A glycine, the one residue with no side chain, sits near the end of a helix in the regulatory protein RecX from Coriobacteriales, leaving its backbone open among a histidine, a lysine and an arginine. Nearby lie a patch of leucines and alanines and several more arginines. This surface is the target for a 91-residue minibinder.

The target sequence is: MSDFEIRVELPDKNHYPSFGRKRGSVFYIEDSSGEEKILVPVAVARSLKKSLDCDEIYPTSRAEFFYQLGEIAQRCATQRLANLLNRRDYSCMEASRKLQEDGYARQTIEELIEHAKKGRALDDQRYAALYIRSKINVGWGPKRIEKELALKGINLNEIEGWPEEFIDLENQTERAYELASTRSLCGKNDFQKLVRFLMSRGFAMSDAIPAVKRVLKEAAEKEQ

The binder starts as: MSSSEDEKDDSEYILRAIERFFFFLYGADDEEDYENPRKGGKKLEKRIKSASKEIRKKALKVLKNNYREYGKETKNPAFRFFYKLFIKAVR

Folding the sequences together gives this model.
């Protein structure tokens, strides 16, 4: 009978790592080999410890251990992604990053993301459509929306219906005007400050300038 | 808010709810402590039954796709149970 021993250490509840997420430690020894240590996501450590403590698994070799660990990791990563998706929608890149931060292996993540895409639990077209509508409602212009979606791994050029189904290209000056109207005027350099504000929100200068001129004209009329 | 926007929102909501629900069941190790998913599954069944024929036709496609992708791999009995329940609801 081979000597194969495993023990699991969950992270200290009071230990706060400087960066990243807490990990569990798994120690194993096969026969006369030295003790080896690997780091796993906390959920994997908990599940492995439970299965060992309840005698649900009995790995007798390094190969059997890593096979069973991989099965546990796949289930835990799937549960993690399912819980994330219950909170909100995610882009494929966002979901991948969350699982990487948890400490899941690249192959586990790639296989899970592919399954989630095929079942449409993840869908970048759907994610982008909801994101665009949300940000338009809070006053973002098209340029900022494009930039922020690119950071999430989404190229707007590939999104069906952009821009015509989401925005009225002739209405962008009016949108810029409405947003600029929410800003307080200080009496100095208001034109330049408002144009910079609108451009920072993703409006083109060709929409920002007429919008700001209108806001300032109306403010001057009220001061009369 | 127009009624056409409400109908679009209902259609997308139901289809997304089915997709999230079966992905959650696929990720579940056992049926233990699934009180919220069980209640959500029964509420979703009711919404499917009362949905238009057009929405139920789309839901059938989503159901078959989720079963094909997840159904043979999962050992969660709740997956098959809700699959059968929702298939009956789209009829």
């Amino acid at each position: 009978m081979s000597d194969f021993e495993i023990r699991v250490e969950l992270p200290d509840k009071n230990h706060y790592p400087s960066f990243g997420r807490k990990r569990g430690s798994v120690f194993y020894i096969e026969d006369s080999s030295g003790e080896e240590k690997i780091l796993v996501p906390v959920a994997v450590a908990r599940s492995l410890k439970k299965s060992l403590d309840c005698d649900e698994i009995y790995p007798t070799s390094r190969a059997e251990f890593f096979y069973q660990l991989g099965e546990i990791a796949q289930r835990c990563a799937t549960q993690r992604l399912a819980n994330l998706l219950n909170r909100r929608d995610y882009s494929c890149m966002e979901a991948s990053r969350k699982l990487q931060e948890d400490g899941y292996a690249r192959q586990t993540i790639e296989e899970l993301i592919e399954h989630a895409k095929k079942g449409r639990a993840l869908d970048d077209q759907r994610y982008a459509a909801l994101y665009i509508r949300s940000k338009i409602n809070v006053g973002w212009g098209p340029k900022r929306i494009e930039k922020e979606l690119a950071l999430k791994g989404i190229n707007l050029n590939e999104i069906e219906g952009w821009p015509e189904e989401f925005i009225d290209l002739e209405n962008q000056t009016e949108r810029a005007y409405e947003l600029a109207s929410t800003r307080s005027l200080c009496g100095k350099n208001d034109f330049q400050k408002l144009v910079r504000f609108l451009m920072s929100r993703g409006f083109a200068m060709s929409d920002a300038i007429p919008a700001v001129k209108r806001v300032l004209k109306e403010a001057a009329e009220k001061e009369q | 808010m127009s009624s056409s926007e409400d109908e679009k929102d209902d259609s997308e909501y139901i289809l997304r709810a089915i997709e999230r629900f079966f992905f959650f069941l696929y990720g579940a190790d056992d049926e233990e402590d699934y009180e919220n998913p069980r209640k959500g599954g029964k509420k979703l069944e009711k919404r499917i039954k009362s949905a238009s024929k057009e929405i139920r036709k789309k839901a059938l496609k989503v159901l078959k796709n989720n079963y094909r992708e997840y159904g043979k791999e999962t050992k969660n009995p709740a997956f098959r149970f809700f699959y059968k329940l929702f298939i009956k609801a789209v009829r």

All structures here are computed, as is every verdict on whether a mutation helps, harms or preserves binding; nothing is measured.

In the starting model, the binder's first helix lays Phe23 against the target's Thr78, Leu81, Ala82, Leu85, Leu112, Ala116 and Ala121. Its third helix runs past the target's glycine, Gly119. Each round mutates the baseline, meaning the best binder so far.

What happens when E19A, F23M and Y26K alter the first helix? Glu19 forms salt bridges with the target's Arg120 and Arg126, Phe23 covers the nonpolar patch, and Tyr26 leans on the target's Thr78. The set is predicted to be strongly deleterious. No reliable binding pose emerges, perhaps because two rings and a favorable charge vanish together.

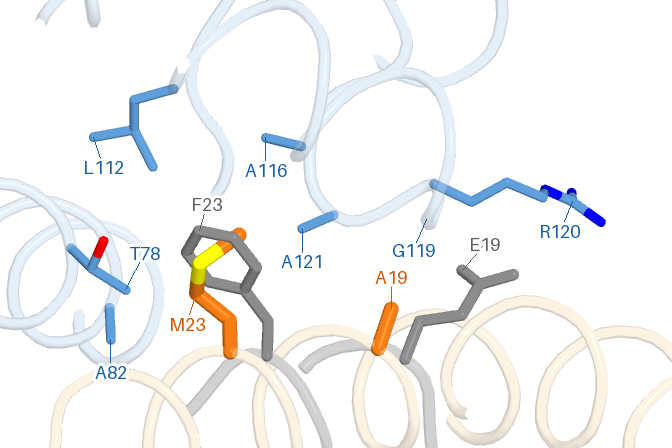
F23M and E19A near the target's Leu112, Arg120 and Ala121, with old side chains gray, new ones orange and target residues blue. These views use one predicted model apiece and draw its polar contacts as dashes; some don't hold up in repeat predictions, and the text doesn't count them.

How do R16D and E69D fare? Arg16 rests against the target's like-charged Arg126, while Glu69, in the third helix, hydrogen-bonds to the target's His115 and touches Lys118. The variant is far inferior by the score and cannot be placed with confidence. Any relief from repulsion may be outweighed by the short reach of aspartate.

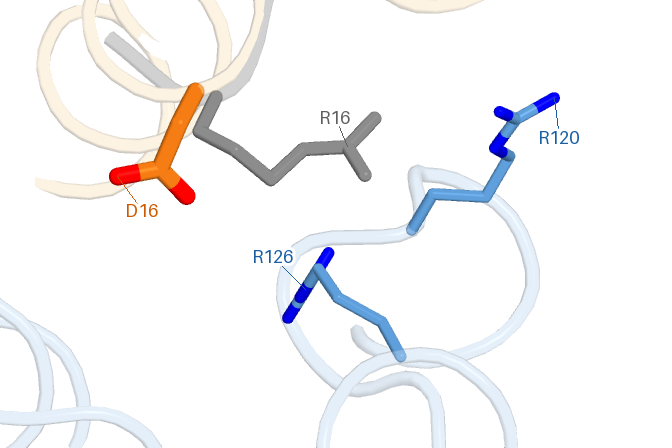
R16D, overlaid on the earlier pose, beside the target's Arg120 and Arg126.

What follows from G27L, Y67K and E73L? Gly27 ends the first helix with a backbone hydrogen bond to the target's Gln79; in the third helix, Tyr67 has no steady partner and Glu73 grazes the target's His115. The combination is predicted to be highly deleterious, leaving the pose uncertain. Leucine may crowd the glycine's space, though the other mutations could also be responsible.

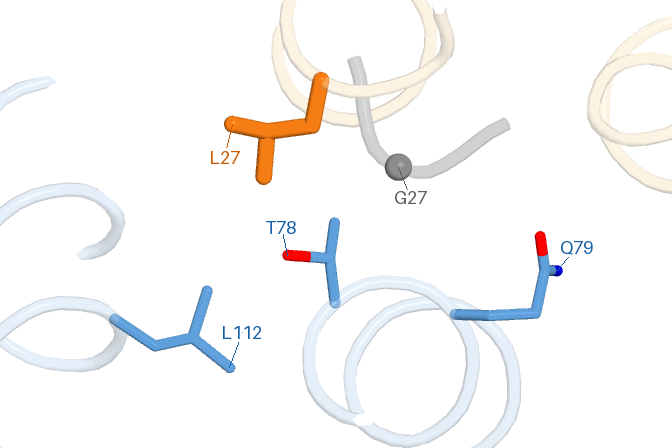
G27L with the target's Thr78, Gln79 and Leu112.

How does the third helix take N65F, N66Q and E69F? Asn65 and Asn66 hydrogen-bond to the target's backbone at Lys118 and Gly119 respectively, and Glu69 bonds to its His115. The trio is predicted to be beneficial and becomes the baseline. Phe65 now lies on the target's Gly119 and Arg120, Phe69 covers its His115, Lys118 and Gly119, and Gln66 keeps the backbone bond. The binder's Glu73 takes over the bond to His115. Flat rings plausibly suit the bare backbone of a glycine and the hydrocarbon stems of lysine and arginine.

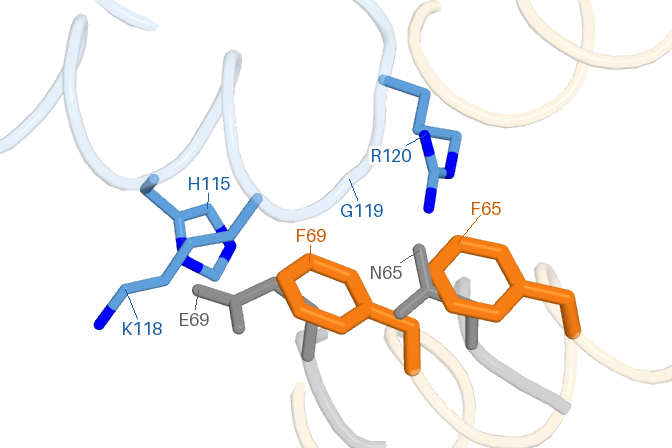
E69F and N65F with the target's His115, Lys118, Gly119 and Arg120.

What about R20Q, F69M and E73D? Arg20, in the first helix, only brushes the target's Leu85, while Phe69 and Glu73 both engage its His115. By the score, the result is far inferior. Gln20 gains hydrogen bonds to the target's Asp89 and Ala121, and Met69 touches the same residues as the ring did, but Asp73 loses contact. That loss, or a flexible chain replacing a flat ring, may outweigh the gains.

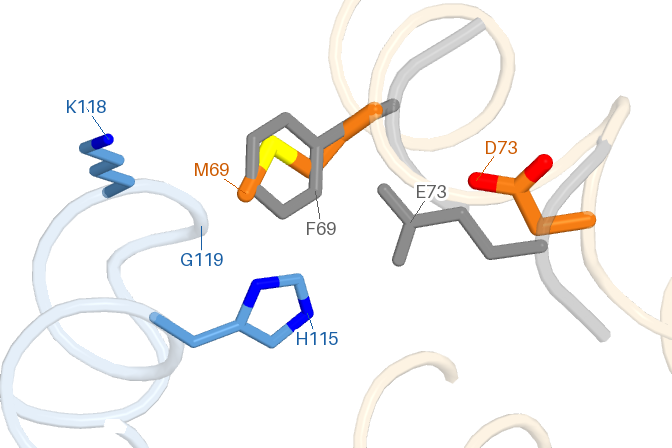
F69M and E73D beside the target's His115, Lys118 and Gly119.

Where do E19S and R20K lead? Glu19 now pairs only with the target's Arg126, and Arg20 still skims its Leu85. The pair is predicted to be neutral, so the baseline stays. Ser19 hardly reaches the target, whereas Lys20 rests on Leu85 and bonds to its backbone. Either the salt bridge matters little or the new contact compensates.

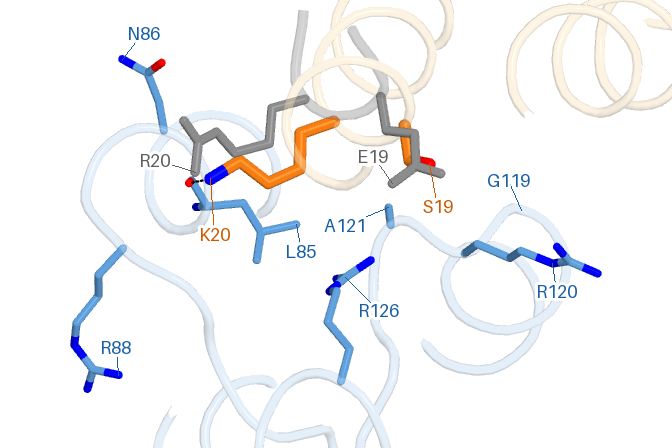
R20K and E19S near the target's Leu85, Arg120 and Arg126.

What do A28M and F69E do? Ala28, in a loop, lightly touches the target's Gln79, and Phe69 spans its His115, Lys118 and Gly119. Together they are predicted to be strongly deleterious. Met28 finds no steady partner, and Glu69 retains only Lys118. A negative charge looks apt beside lysine, but covering this surface seems to count for more.

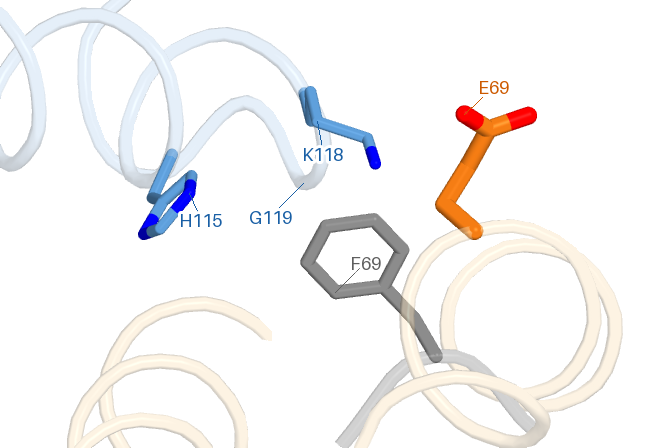
F69E with the target's His115, Lys118 and Gly119.

And F23M, Y26P and Q66F? Phe23 occupies the nonpolar patch, Tyr26 contacts the target's Thr78 and His115, and Gln66 bonds to its Gly119 backbone. This design is far inferior by the score, with no dependable pose. Proline probably distorts the helix, and phenylalanine cannot make the hydrogen bond of a glutamine side chain.

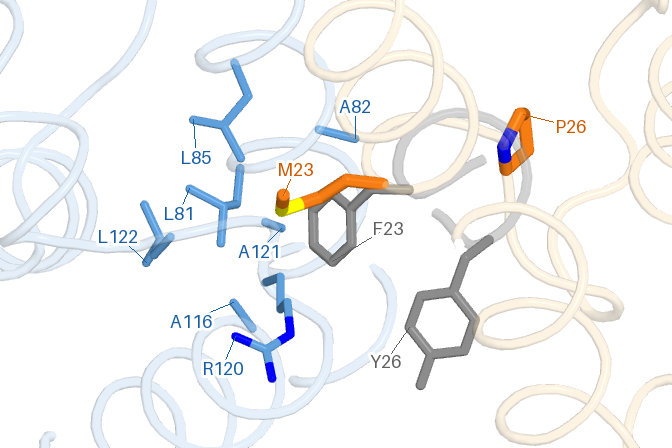
F23M and Y26P, overlaid on the earlier pose, near the target's Leu81, Ala82 and Leu85.

How does the first helix respond to D9V, R16A and E19S? Asp9 has no lasting contact. Arg16 forms a salt bridge with the target's Asp89 and bonds to its Ala121 backbone, but sits close to its Arg126, the partner of Glu19. The variant is superior by the score and is carried forward. Val9, Ala16 and Ser19 settle against the target's Arg133, Arg126 and Arg120 respectively. Less repulsion and a new nonpolar contact are both plausible reasons.

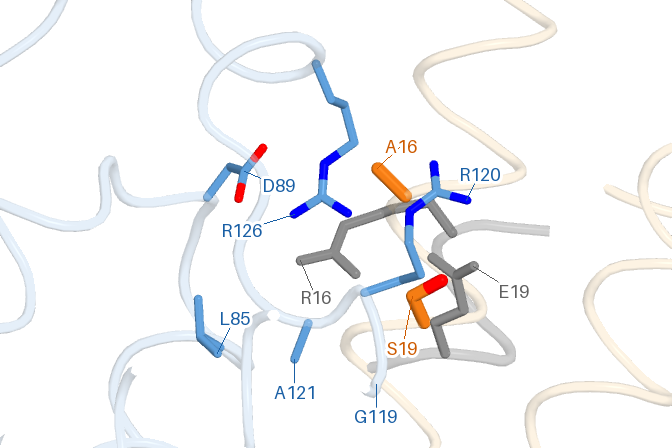
R16A and E19S with the target's Asp89, Arg120, Ala121 and Arg126.

What comes of G27L with E32K? Gly27 sits just within reach of the target's Thr78, Gln79 and Ala82, and Glu32, in the second helix, has no steady contact. The pair is predicted to be highly deleterious. Leu27 meets Thr78 and Lys32 stays unengaged, but the binder's Phe23 loses the target's Ala82 and Leu85. The added bulk may lever that ring off part of its patch.

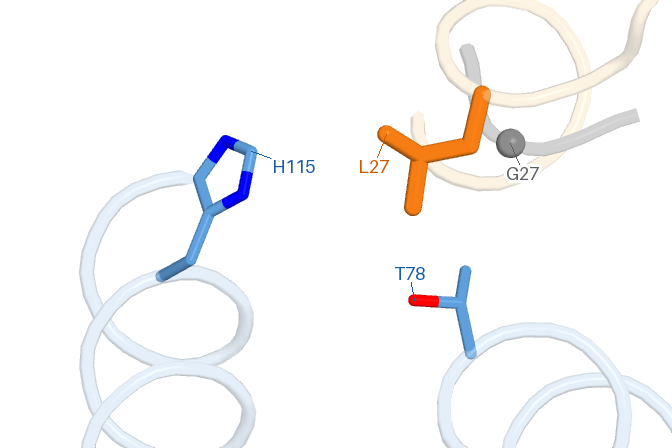
G27L by the target's Thr78 and His115, with the old binder overlaid on the new pose.

How do A16K, G27A and F69E compare? Ala16 touches the target's Arg126, Gly27 skims its Thr78, and Phe69 covers the area around its Gly119. The score marks the variant as far inferior. Lys16 reaches the target's Asp89, Arg126 and Leu130, and Ala27 meets Thr78, but Glu69 makes only glancing contact. Losing the ring and restoring a positive charge near Arg126 are both likely costs.

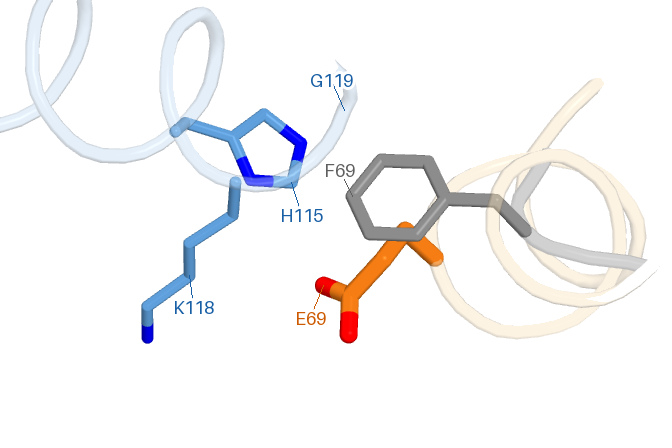
F69E beside the target's His115, Lys118 and Gly119.

What is the effect of A16L and E73R? Ala16 lies against the target's Arg126, and Glu73 hydrogen-bonds to its His115. The change is predicted to be strongly deleterious. Both new residues keep their neighbors, but the hydrogen bond goes, and the binder's Glu5 and Val9 lose the target's Arg133. The larger leucine may push the start of the helix away.

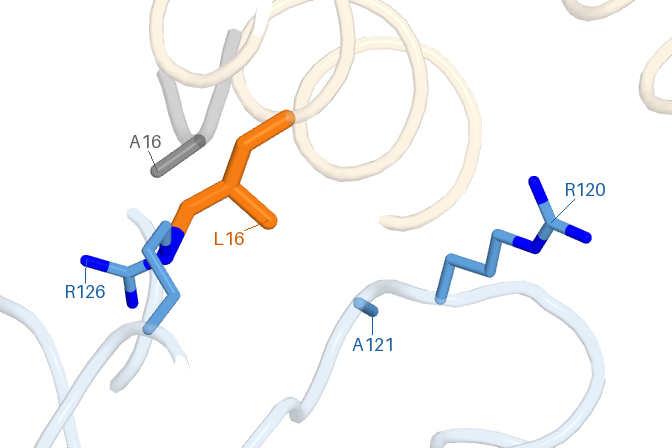
A16L with the target's Arg120, Ala121 and Arg126.

What if D29E, D33N and F69K come together? Asp29, in a loop, bonds to the target's Gln79; Asp33, in the second helix, grazes its Asn83; and Phe69 rests on its His115, Lys118 and Gly119. The outcome is far inferior by the score, and the pose is unresolved. Lysine would trade the ring for a charge that the target's Lys118 probably repels.

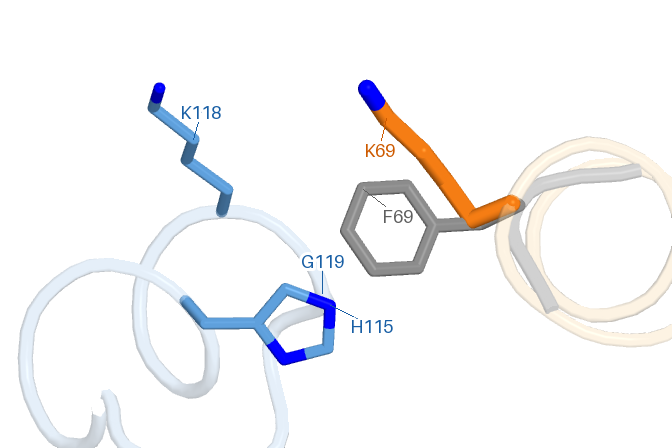
F69K, overlaid on the earlier pose, near the target's His115, Lys118 and Gly119.

How do E12L and R20H play out in the first helix? Glu12 touches the target's Leu130, while Arg20 now lies along its Leu85, Arg88 and Asp89 and bonds to the Leu85 backbone. These mutations are predicted to be beneficial, and both join the baseline. Leu12 covers the target's Ala129 and Leu130, a nonpolar match. His20 keeps the backbone bond and adds hydrogen bonds to the target's Asp89, Arg126 and Ala121 backbone. A compact ring that can both donate and accept hydrogen bonds may suit these mixed partners.

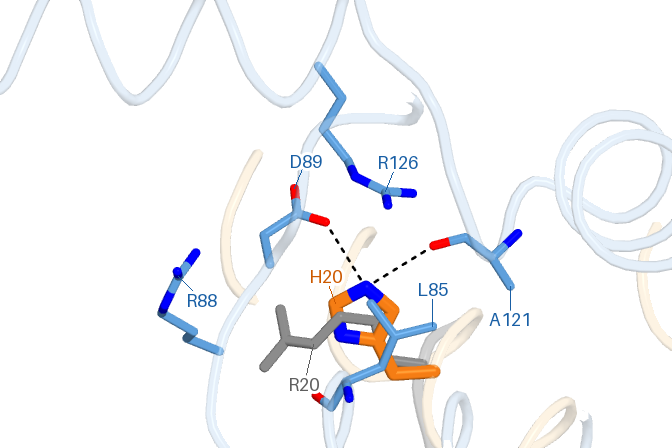
R20H among the target's Leu85, Asp89, Ala121 and Arg126.

What do G27L, F69E and F82I bring? Gly27 brushes the target's Thr78 and Gln79, Phe69 sits over its Gly119, and the binder's Phe82, in the fourth helix, has no stable target contact. The set is predicted to be severely deleterious. With no trustworthy pose, contacts cannot explain this, though G27L and F69E each appear in earlier inferior variants.

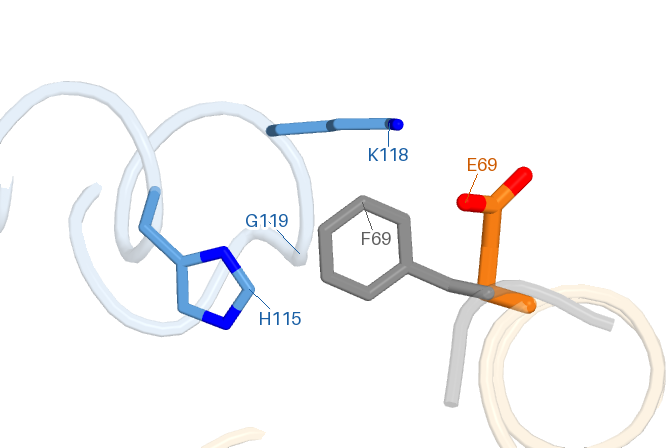
F69E near the target's His115, Lys118 and Gly119.

What if F65Q and Q66W move an aromatic ring one place along? Phe65 lies on the target's Gly119 and Arg120, and Gln66 bonds to that glycine's backbone. By the score, the swap is far inferior. Trp66 keeps the bond and touches the glycine, while Gln65 exchanges its packing for a bond to the target's Lys118 backbone. A ring at 66 apparently cannot stand in for one at 65.

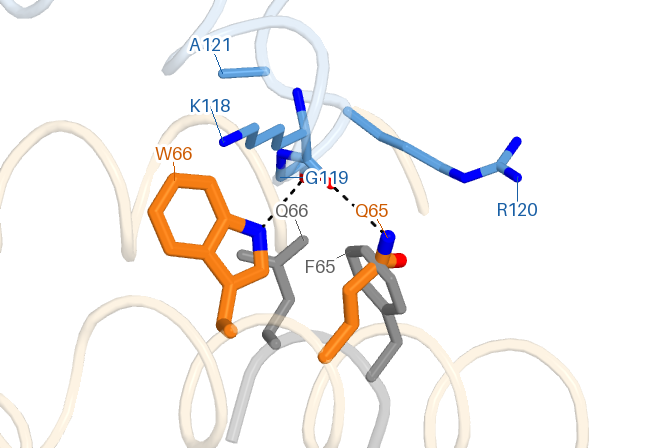
F65Q and Q66W with the target's Lys118, Gly119 and Arg120.

Where do S19E, Q66S and Y70H leave the design? Ser19 skims the target's Arg120, Ala121 and Arg126, Gln66 holds its Gly119 backbone, and Tyr70 grazes its His115 and Gly119. The trio is predicted to be highly deleterious. The binder shifts, Ser66 and His70 have no steady contact, and Glu19 pairs with the target's Arg144 and Arg201. These new salt bridges seem a poor exchange for the third helix's hold.

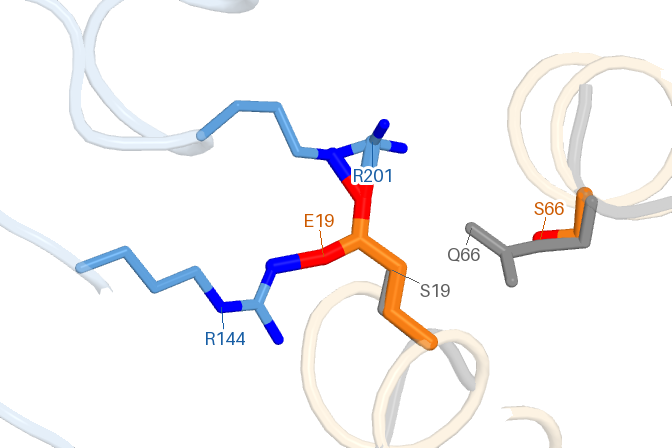
S19E and Q66S with the target's Arg144 and Arg201, the old binder overlaid on the new pose.

What results from S11A, L15E and P37A? Ser11 and Leu15, in the first helix, and Pro37, in the second, all lack steady target contacts. The variant is superior by the score and becomes the baseline. Glu15 just reaches the target's Arg126, which the binder's Leu12 now also touches, and neither alanine engages the target. The contacts explain little; favorable charge or steadier helices may contribute.

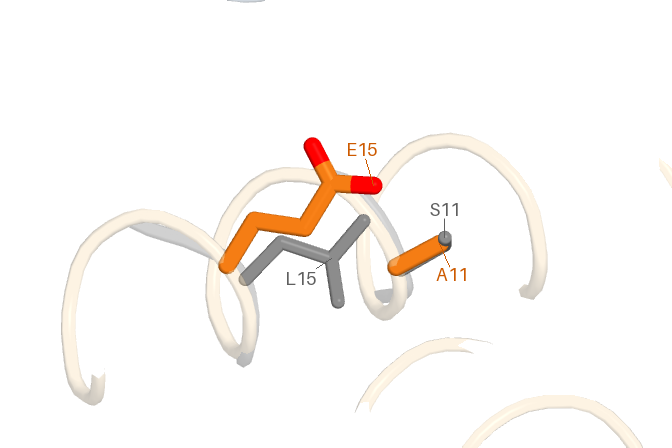
L15E and S11A, with no target residue near enough to draw.

That design is the best overall, far superior to the start by the score and with a confidently predicted interface. It carries D9V, S11A, E12L, L15E, R16A, E19S, R20H, P37A, N65F, N66Q and E69F.

Its sequence is: MSSSEDEKVDALYIEAAISHFFFFLYGADDEEDYENARKGGKKLEKRIKSASKEIRKKALKVLKFQYRFYGKETKNPAFRFFYKLFIKAVR

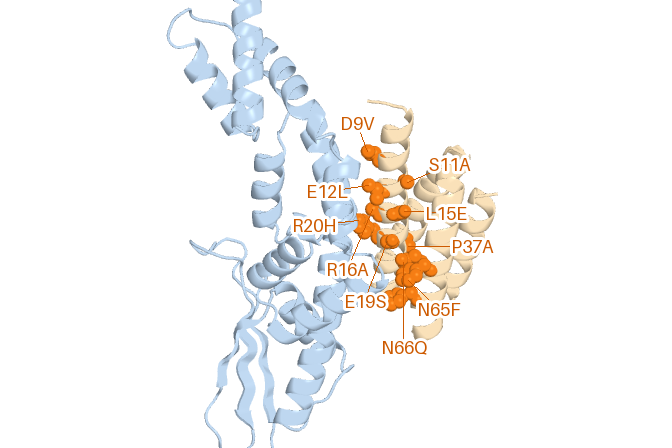
The whole final complex, with the target pale blue, the binder pale orange and side chains that differ from the start as orange spheres.

So what does RecX want from a binder? Because mutations always come in groups, each preference is an inference. Along the binder's first helix, the predictions favor Phe23 on the leucine and alanine patch, supported by the rings of Phe24 and Tyr26, and a histidine at 20 bonding to the target's Asp89, Arg126 and backbone. They also favor nonpolar residues at 9 and 12, facing the target's Arg133 and Leu130, with a small alanine at 16 and glycine at 27. On the third helix, they favor phenylalanines at 65 and 69 around the target's Gly119, with glutamine at 66 bonding to its backbone. They argue against bulk at 16 or 27, proline at 26, and giving up the rings at 23, 65 or 69, even for a charge that seems to complement the target.